Researcher: The target is type III pantothenate kinase from Gammaproteobacteria: MSELYIDRGNTALKWQLVERGRLLNQGVFSNEITLREGFSTLKESRLANIYVSSVAAEAFCRDLQVWAKERLYPAPTFVESTRKACGVVNAYQDAAQLGVDRWLAMIAAHHKYTGMLCVVDTGTALTMDFLLESGQHLGGFIVPGAELMRKSLLSNTHKINIGDTPNSSQLGTNTSEAVTYGVEQMLVLFVREKVVDVGERHQQPITTILTGGHATVLAEGLWQDVRLEKDLVLQGLQLVTKSYQ

The starting minibinder is: DEKAVKFAEGIKAWIEKAMREGASRRILQSALFYAERFARRAKNPEARRLFQYMARRLRERLRQ

Computed backbone of the complex, before any changes:
């Protein structure tokens, strides 16, 4: 019997249908459409479990519970950030305050890679989290993502296509370019400098694990070991919930 | 101490890999900037020499 894994972020929901470790189906949809519309390609009549990572408000949690009940699915299990799981130790004084997406991404990264890590998620926000080889979380940063920063400055923006952007040091000669190049350079420089600074402080090279929609662009500005990962939160969700089954 | 030398060796390994794999001029210039910074800040003499060596290798490569 299949299990449904849900990553509900700030702007979109991603899901994976898995049976015995094999991906059967997946999808992504905007948070602006209904769960019925968004799950239209999910045809499975029975589910063993529904496991959820959500940064969303309580209303989404209630809507998902109603949706599952209407489909005769089991009640969703909402995963939370904890003090320790899967070899990772949470740095937050109040472990539950760490965003569950950041928590699960670190768990997935620690599982897949050795050495000291920096996990960068280029979603609606850009998040960075540092992790020792032992699994000890050191903390990190949250800043607005590229699109969110652009929107804060421009009401009707023309985005420059990522593939069309020239060298990252180029100066903008109109307002749209000045904003876009500035935002992109700021994010690249911030990530690069913090990875170097933390690595120097700990006297360890850092492998940077990048995920999210801007990961490829960001990777072009980094020089240390960089690994691109897809769906890191969903991977972490599968790892944490193994002990639930 | 031994940790400082291991850090320098790790950075050296990454720079050498980047040069072998044909990293862009921009990436190599960034590596040079940081190799020079590490050399200035290193307290351990062996680590400092490794960073200085890597900075020299990067300068030679960037001349091409």

Modeller: Every structure and binding outcome discussed here comes from computation rather than experiment.

Researcher: Take the starting design as the reference. Is the binder edit F7L predicted to enhance affinity, reduce it or leave it unchanged?

Modeller: It is predicted to reduce it sharply. F7, on the binder's first helix, lies against the target's G199, E200, Q203, Q204 and P205. With leucine there, no reliable bound arrangement emerges. Glycine leaves backbone exposed, and a flat ring probably covers that surface better than a smaller, branched side chain. F7 stays.

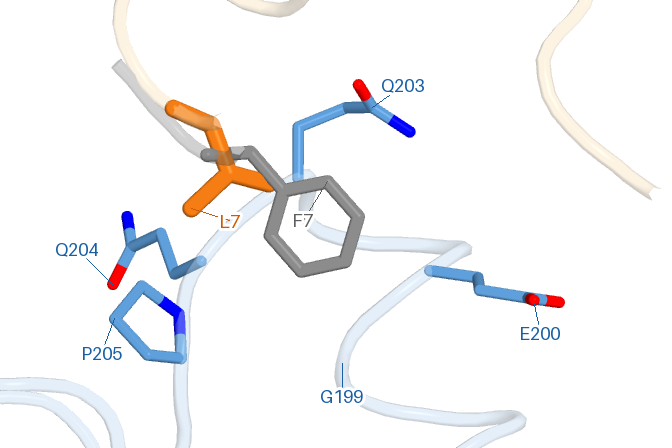
F7L beside target G199, E200 and Q203 to P205, with the old side chain gray, the new one orange and target residues blue. Throughout, dashed lines are the polar contacts of just the one model drawn; a bond that most other predictions lack is treated as absent in the text.

Researcher: Would A31V together with R37E disrupt binding?

Modeller: Yes, predicted binding is severely disrupted. On the binder's second helix, A31 rests against target W223, and R37 forms salt bridges with target E193 and E200. The mutant has no dependable placement. Valine may crowd the tryptophan, and glutamate may be repelled by the acidic patch, but their effects cannot be separated. Neither is kept.

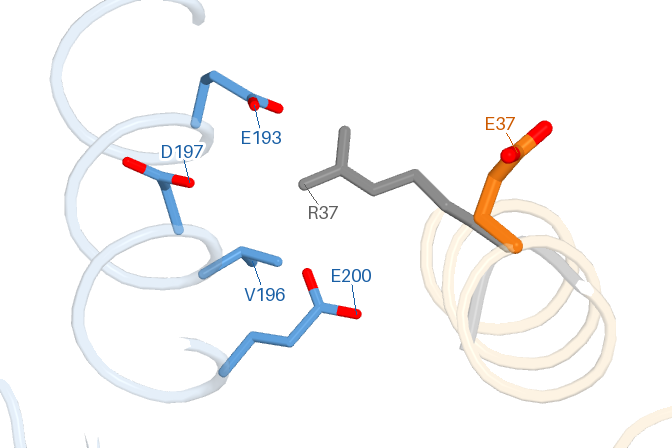
R37E, laid onto the earlier design's pose, near target E193, V196, D197 and E200.

Researcher: Does Y34F compromise recognition of the target?

Modeller: Yes, recognition is predicted to suffer badly. Y34, also on the second helix, sets its ring against target R192, V196 and W223 and hydrogen-bonds to E193. Phenylalanine lacks only the hydroxyl, yet the mutant's position on the target becomes uncertain. That suggests the polar link helps anchor the ring, and Y34 is retained.

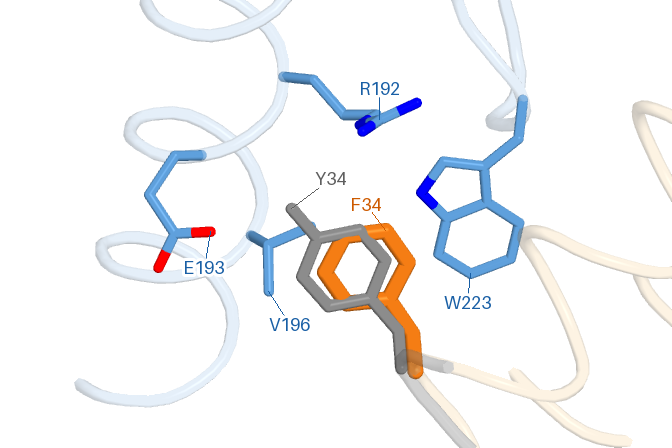
Y34F with target R192, E193, V196 and W223.

Researcher: How would you classify F7S combined with I15W?

Modeller: As strongly affinity-reducing in the prediction, with no convincing complex. Both edits are on the first helix. Serine removes the ring covering the target's G199 to P205 stretch, while tryptophan adds bulk where I15 only grazes target W223. Losing the ring would fit the F7L result, but I15W could contribute too. Both are dropped.

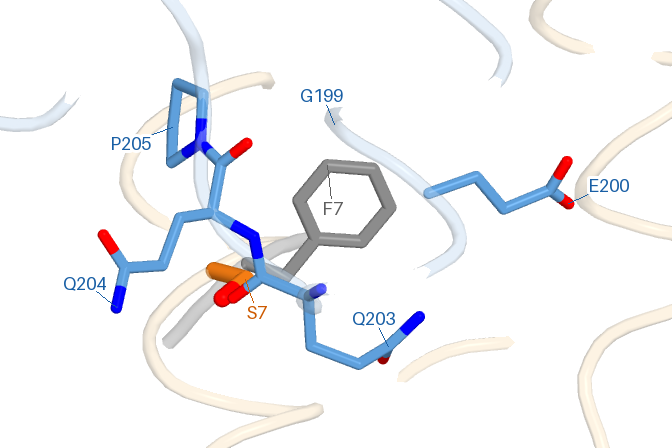
F7S, laid onto the earlier design's pose, near target G199, E200 and Q203 to P205.

Researcher: Would F38I interfere with binding?

Modeller: Yes, modelled binding is far worse. F38 extends from the second helix to meet target V196 and E200, whereas the isoleucine mutant finds no well-defined fit. Isoleucine is hydrophobic too, but it is shorter and branches near the backbone, so it may lack the necessary reach and shape. The reference is unchanged.

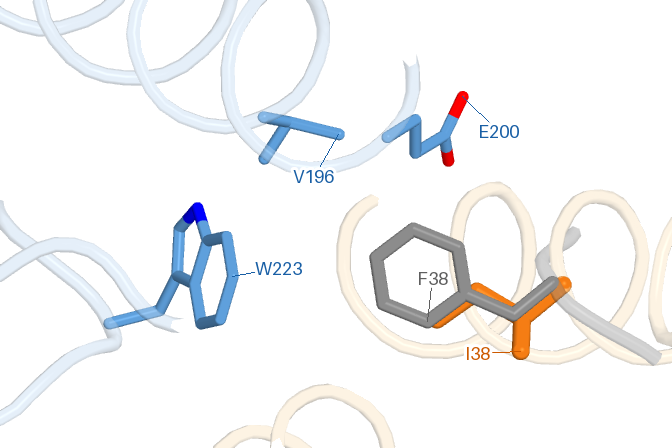
F38I with target V196, E200 and W223.

Researcher: Is recognition compromised by F7E?

Modeller: Yes, heavily, according to the prediction. The ring's contacts around target G199 and P205 give way to an uncertain binding mode. Glutamate also brings negative charge near target E200, but since uncharged replacements fare badly too, the missing ring is the likelier common cause. The reference keeps F7.

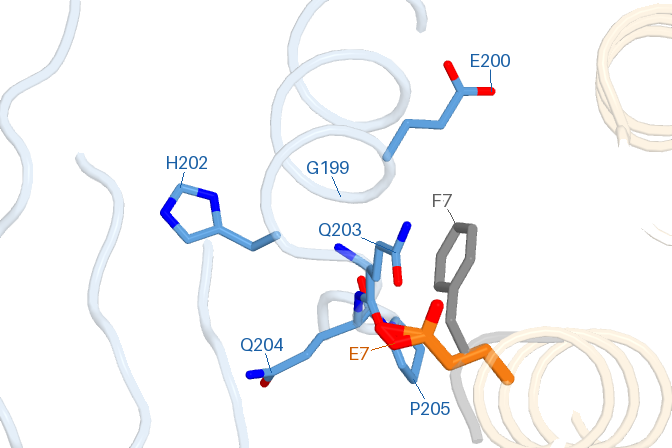
F7E with target G199, E200 and H202 to P205.

Researcher: Does S30Q count as affinity-enhancing, affinity-reducing or neutral?

Modeller: Affinity-enhancing, as modelled. S30, on the second helix, hardly reaches target R192 and W223. Glutamine lies against both and hydrogen-bonds to R192, so its extra length and amide tip seem to suit this partly polar spot. Meanwhile, binder R37 trades its salt bridge with target E200 for one with D197. This mutant becomes the reference.

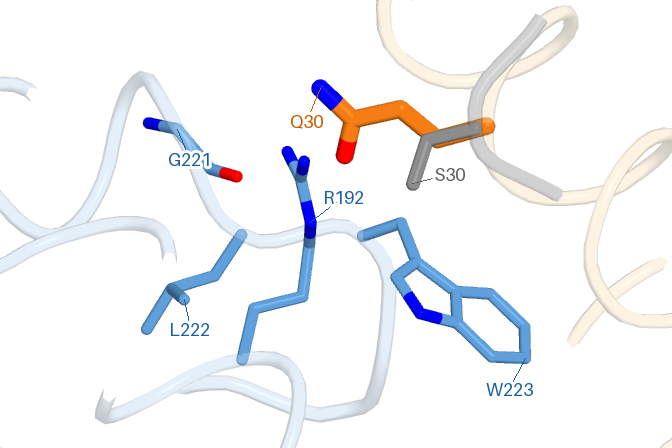
S30Q with target R192, G221, L222 and W223.

Researcher: With Q30 in place, would Y34F disrupt binding?

Modeller: Yes, predicted binding again falls steeply. In this reference, Y34 hydrogen-bonds to both target R192 and E193. Phenylalanine still touches R192, V196 and W223, but loses those bonds and its contact with E193. Because the ring stays at the interface, this points more directly to the hydroxyl. The tyrosine remains.

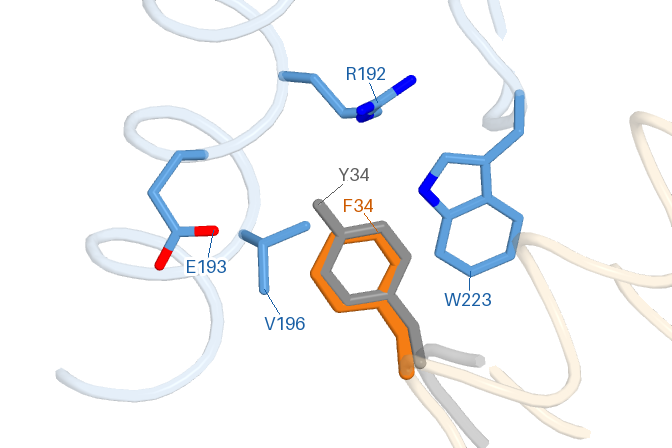
Y34F in the Q30 background, with target R192, E193, V196 and W223.

Researcher: Does W14R impair recognition?

Modeller: No, predicted recognition improves. W14, on the first helix, leans on target W223, Q224 and D225. Arginine keeps contact with D225, reaches P205 and I206, and hydrogen-bonds to T207 and the I206 backbone. Binder I15 also settles against target W223. A flexible hydrogen-bond donor plausibly suits these loops better than a bulky ring. W14R joins the reference.

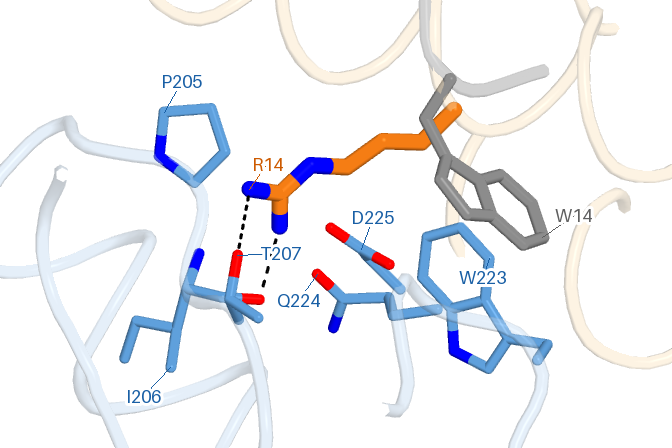
W14R with target P205 to T207 and W223 to D225.

Researcher: How do you classify K6N with Y53E?

Modeller: As roughly neutral for predicted affinity. Binder position 6 is on the first helix and position 53 on the third. Neither has a lasting contact with the target before or after, which probably explains why the changes in charge matter so little. Neither edit is adopted.

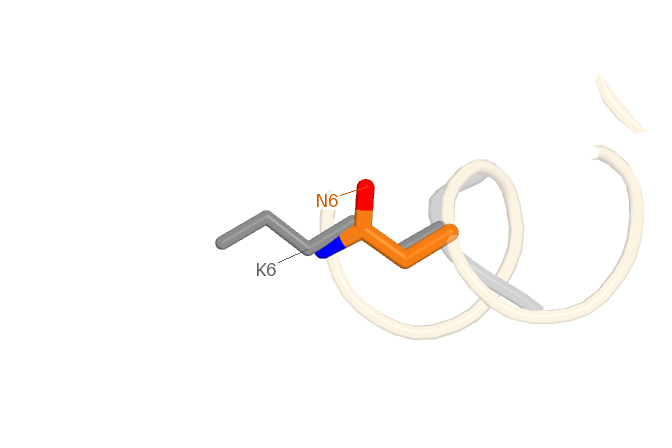
K6N, with no target residue close enough to be drawn.

Researcher: Would R26S disturb binding?

Modeller: No, binding looks undisturbed in the model. R26, early in the second helix, only brushes target E220 and G221 in the current reference, and serine makes no sustained contact. There appears to be little to lose here. With no gain either, R26 stays.

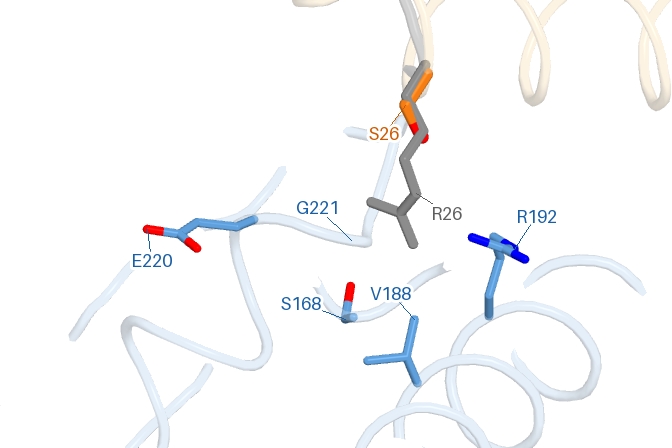
R26S with target S168, V188, R192, E220 and G221.

Researcher: Do E2R and S24P together compromise recognition?

Modeller: No, predicted recognition is essentially unaffected. Position 2 is at the start of the binder's first helix, and position 24 is in the loop before the second. Old and new side chains alike make no persistent target contact, consistent with the flat result. The reference stands.

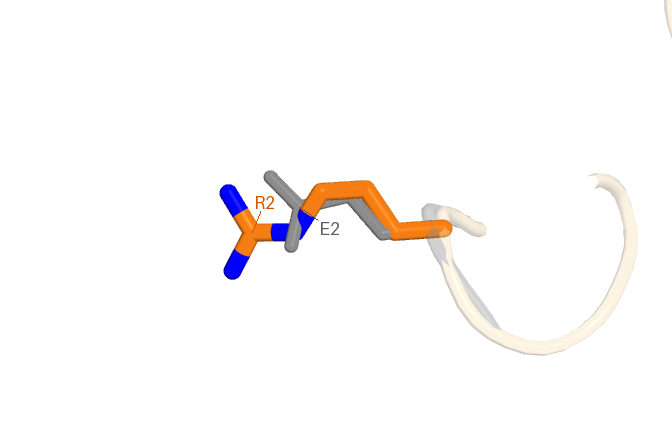
E2R, with no target residue near enough to be shown.

Researcher: Does S24P paired with F38Y raise affinity, lower it or neither?

Modeller: It raises predicted affinity. Binder position 24 still does not engage the target, and Y38 meets target V196, E200 and W223 just as F38 does, so the contacts don't explain the gain. Proline might stiffen the loop, and tyrosine adds a polar tip while preserving the ring. S24P shows no benefit alongside E2R, but neither edit appears alone, so the credit stays unassigned. Both enter the reference.

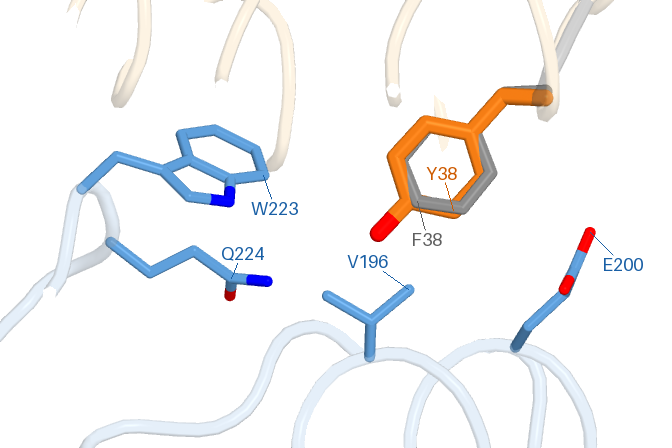
F38Y with target V196, E200, W223 and Q224.

Researcher: Would A18L disrupt binding?

Modeller: No, it is predicted to enhance binding. A18, on the first helix, makes no regular contact, whereas leucine reaches target W223, probably burying more of its ring. Binder R14 shifts too, leaving target P205, I206 and T207 to lie against W223 and hydrogen-bond to the backbone of W223 and Q224. The gain may reflect both effects. A18L is carried forward.

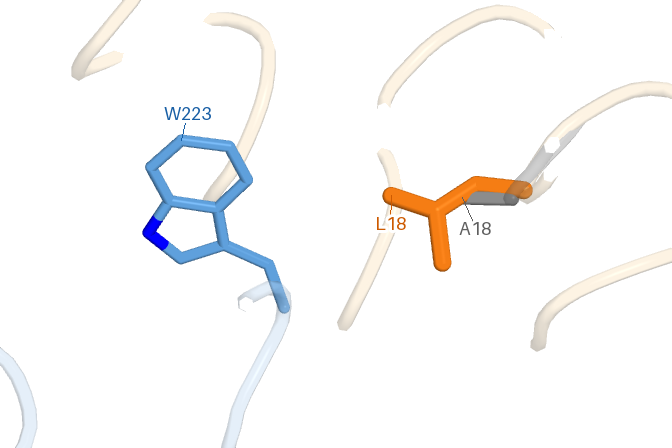
A18L with target W223.

Researcher: Does R26A compromise recognition?

Modeller: No, computed recognition is about the same. In this reference, binder R26 hydrogen-bonds to the backbone of target E220, and alanine gives up that bond without forming another contact. As with serine, the arginine seems dispensable, perhaps because water readily replaces such a bond. The edit is not kept.

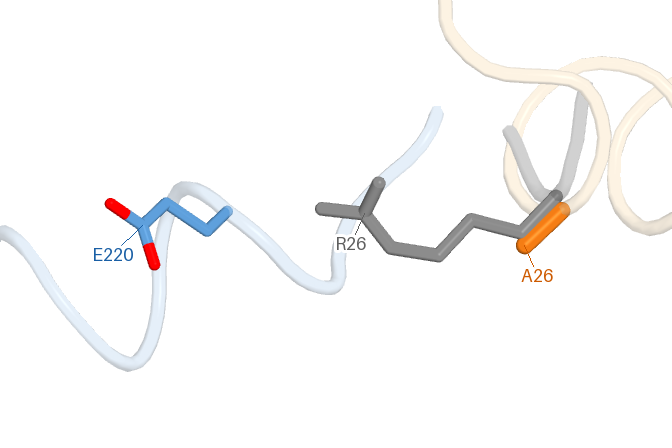
R26A with target E220.

Researcher: Which design is best overall?

Modeller: The reference carrying W14R, A18L, S24P, S30Q and F38Y. Its modelled interface is confident, and it is predicted to bind far better than the starting design.

Its sequence is: DEKAVKFAEGIKARIEKLMREGAPRRILQQALFYAERYARRAKNPEARRLFQYMARRLRERLRQ

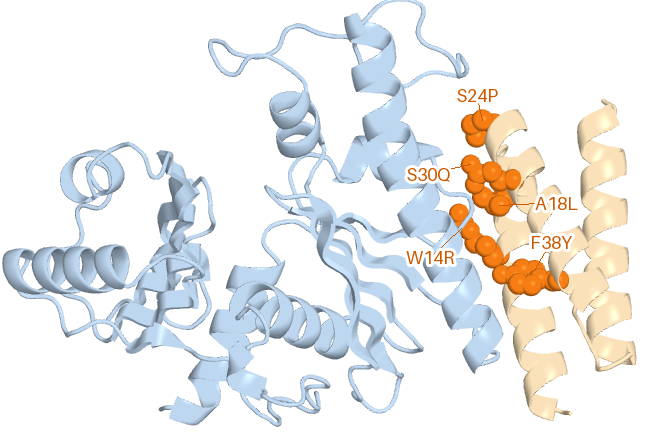
The final complex, with the target pale blue, the binder pale orange and side chains that differ from the start as orange spheres.

Researcher: What does this target want from a binder?

Modeller: The predictions favor enclosing target W223 with nonpolar side chains: binder I11, L18, I27 and A31. Around them, they favor long polar side chains, with binder Q30 bonding to target R192 and the G221 and W223 backbone, and binder R14 to the W223 and Q224 backbone.

They also favor aromatic rings along the target's helix: phenylalanine at binder position 7 over G199 to P205, tyrosine at 34 with its hydroxyl on E193, and a ring at 38 against V196 and E200. Binder R37 and R41 complement target E193 and E200, although neither arginine is changed on its own. Binder position 26 tolerates small residues, and the edits at 2, 6 and 53 show little effect in their combinations.

The changes to avoid, on these predictions, are replacing the ring at 7 or 38 with a non-aromatic side chain, removing the hydroxyl at 34, and combining valine at 31 with an acid at 37.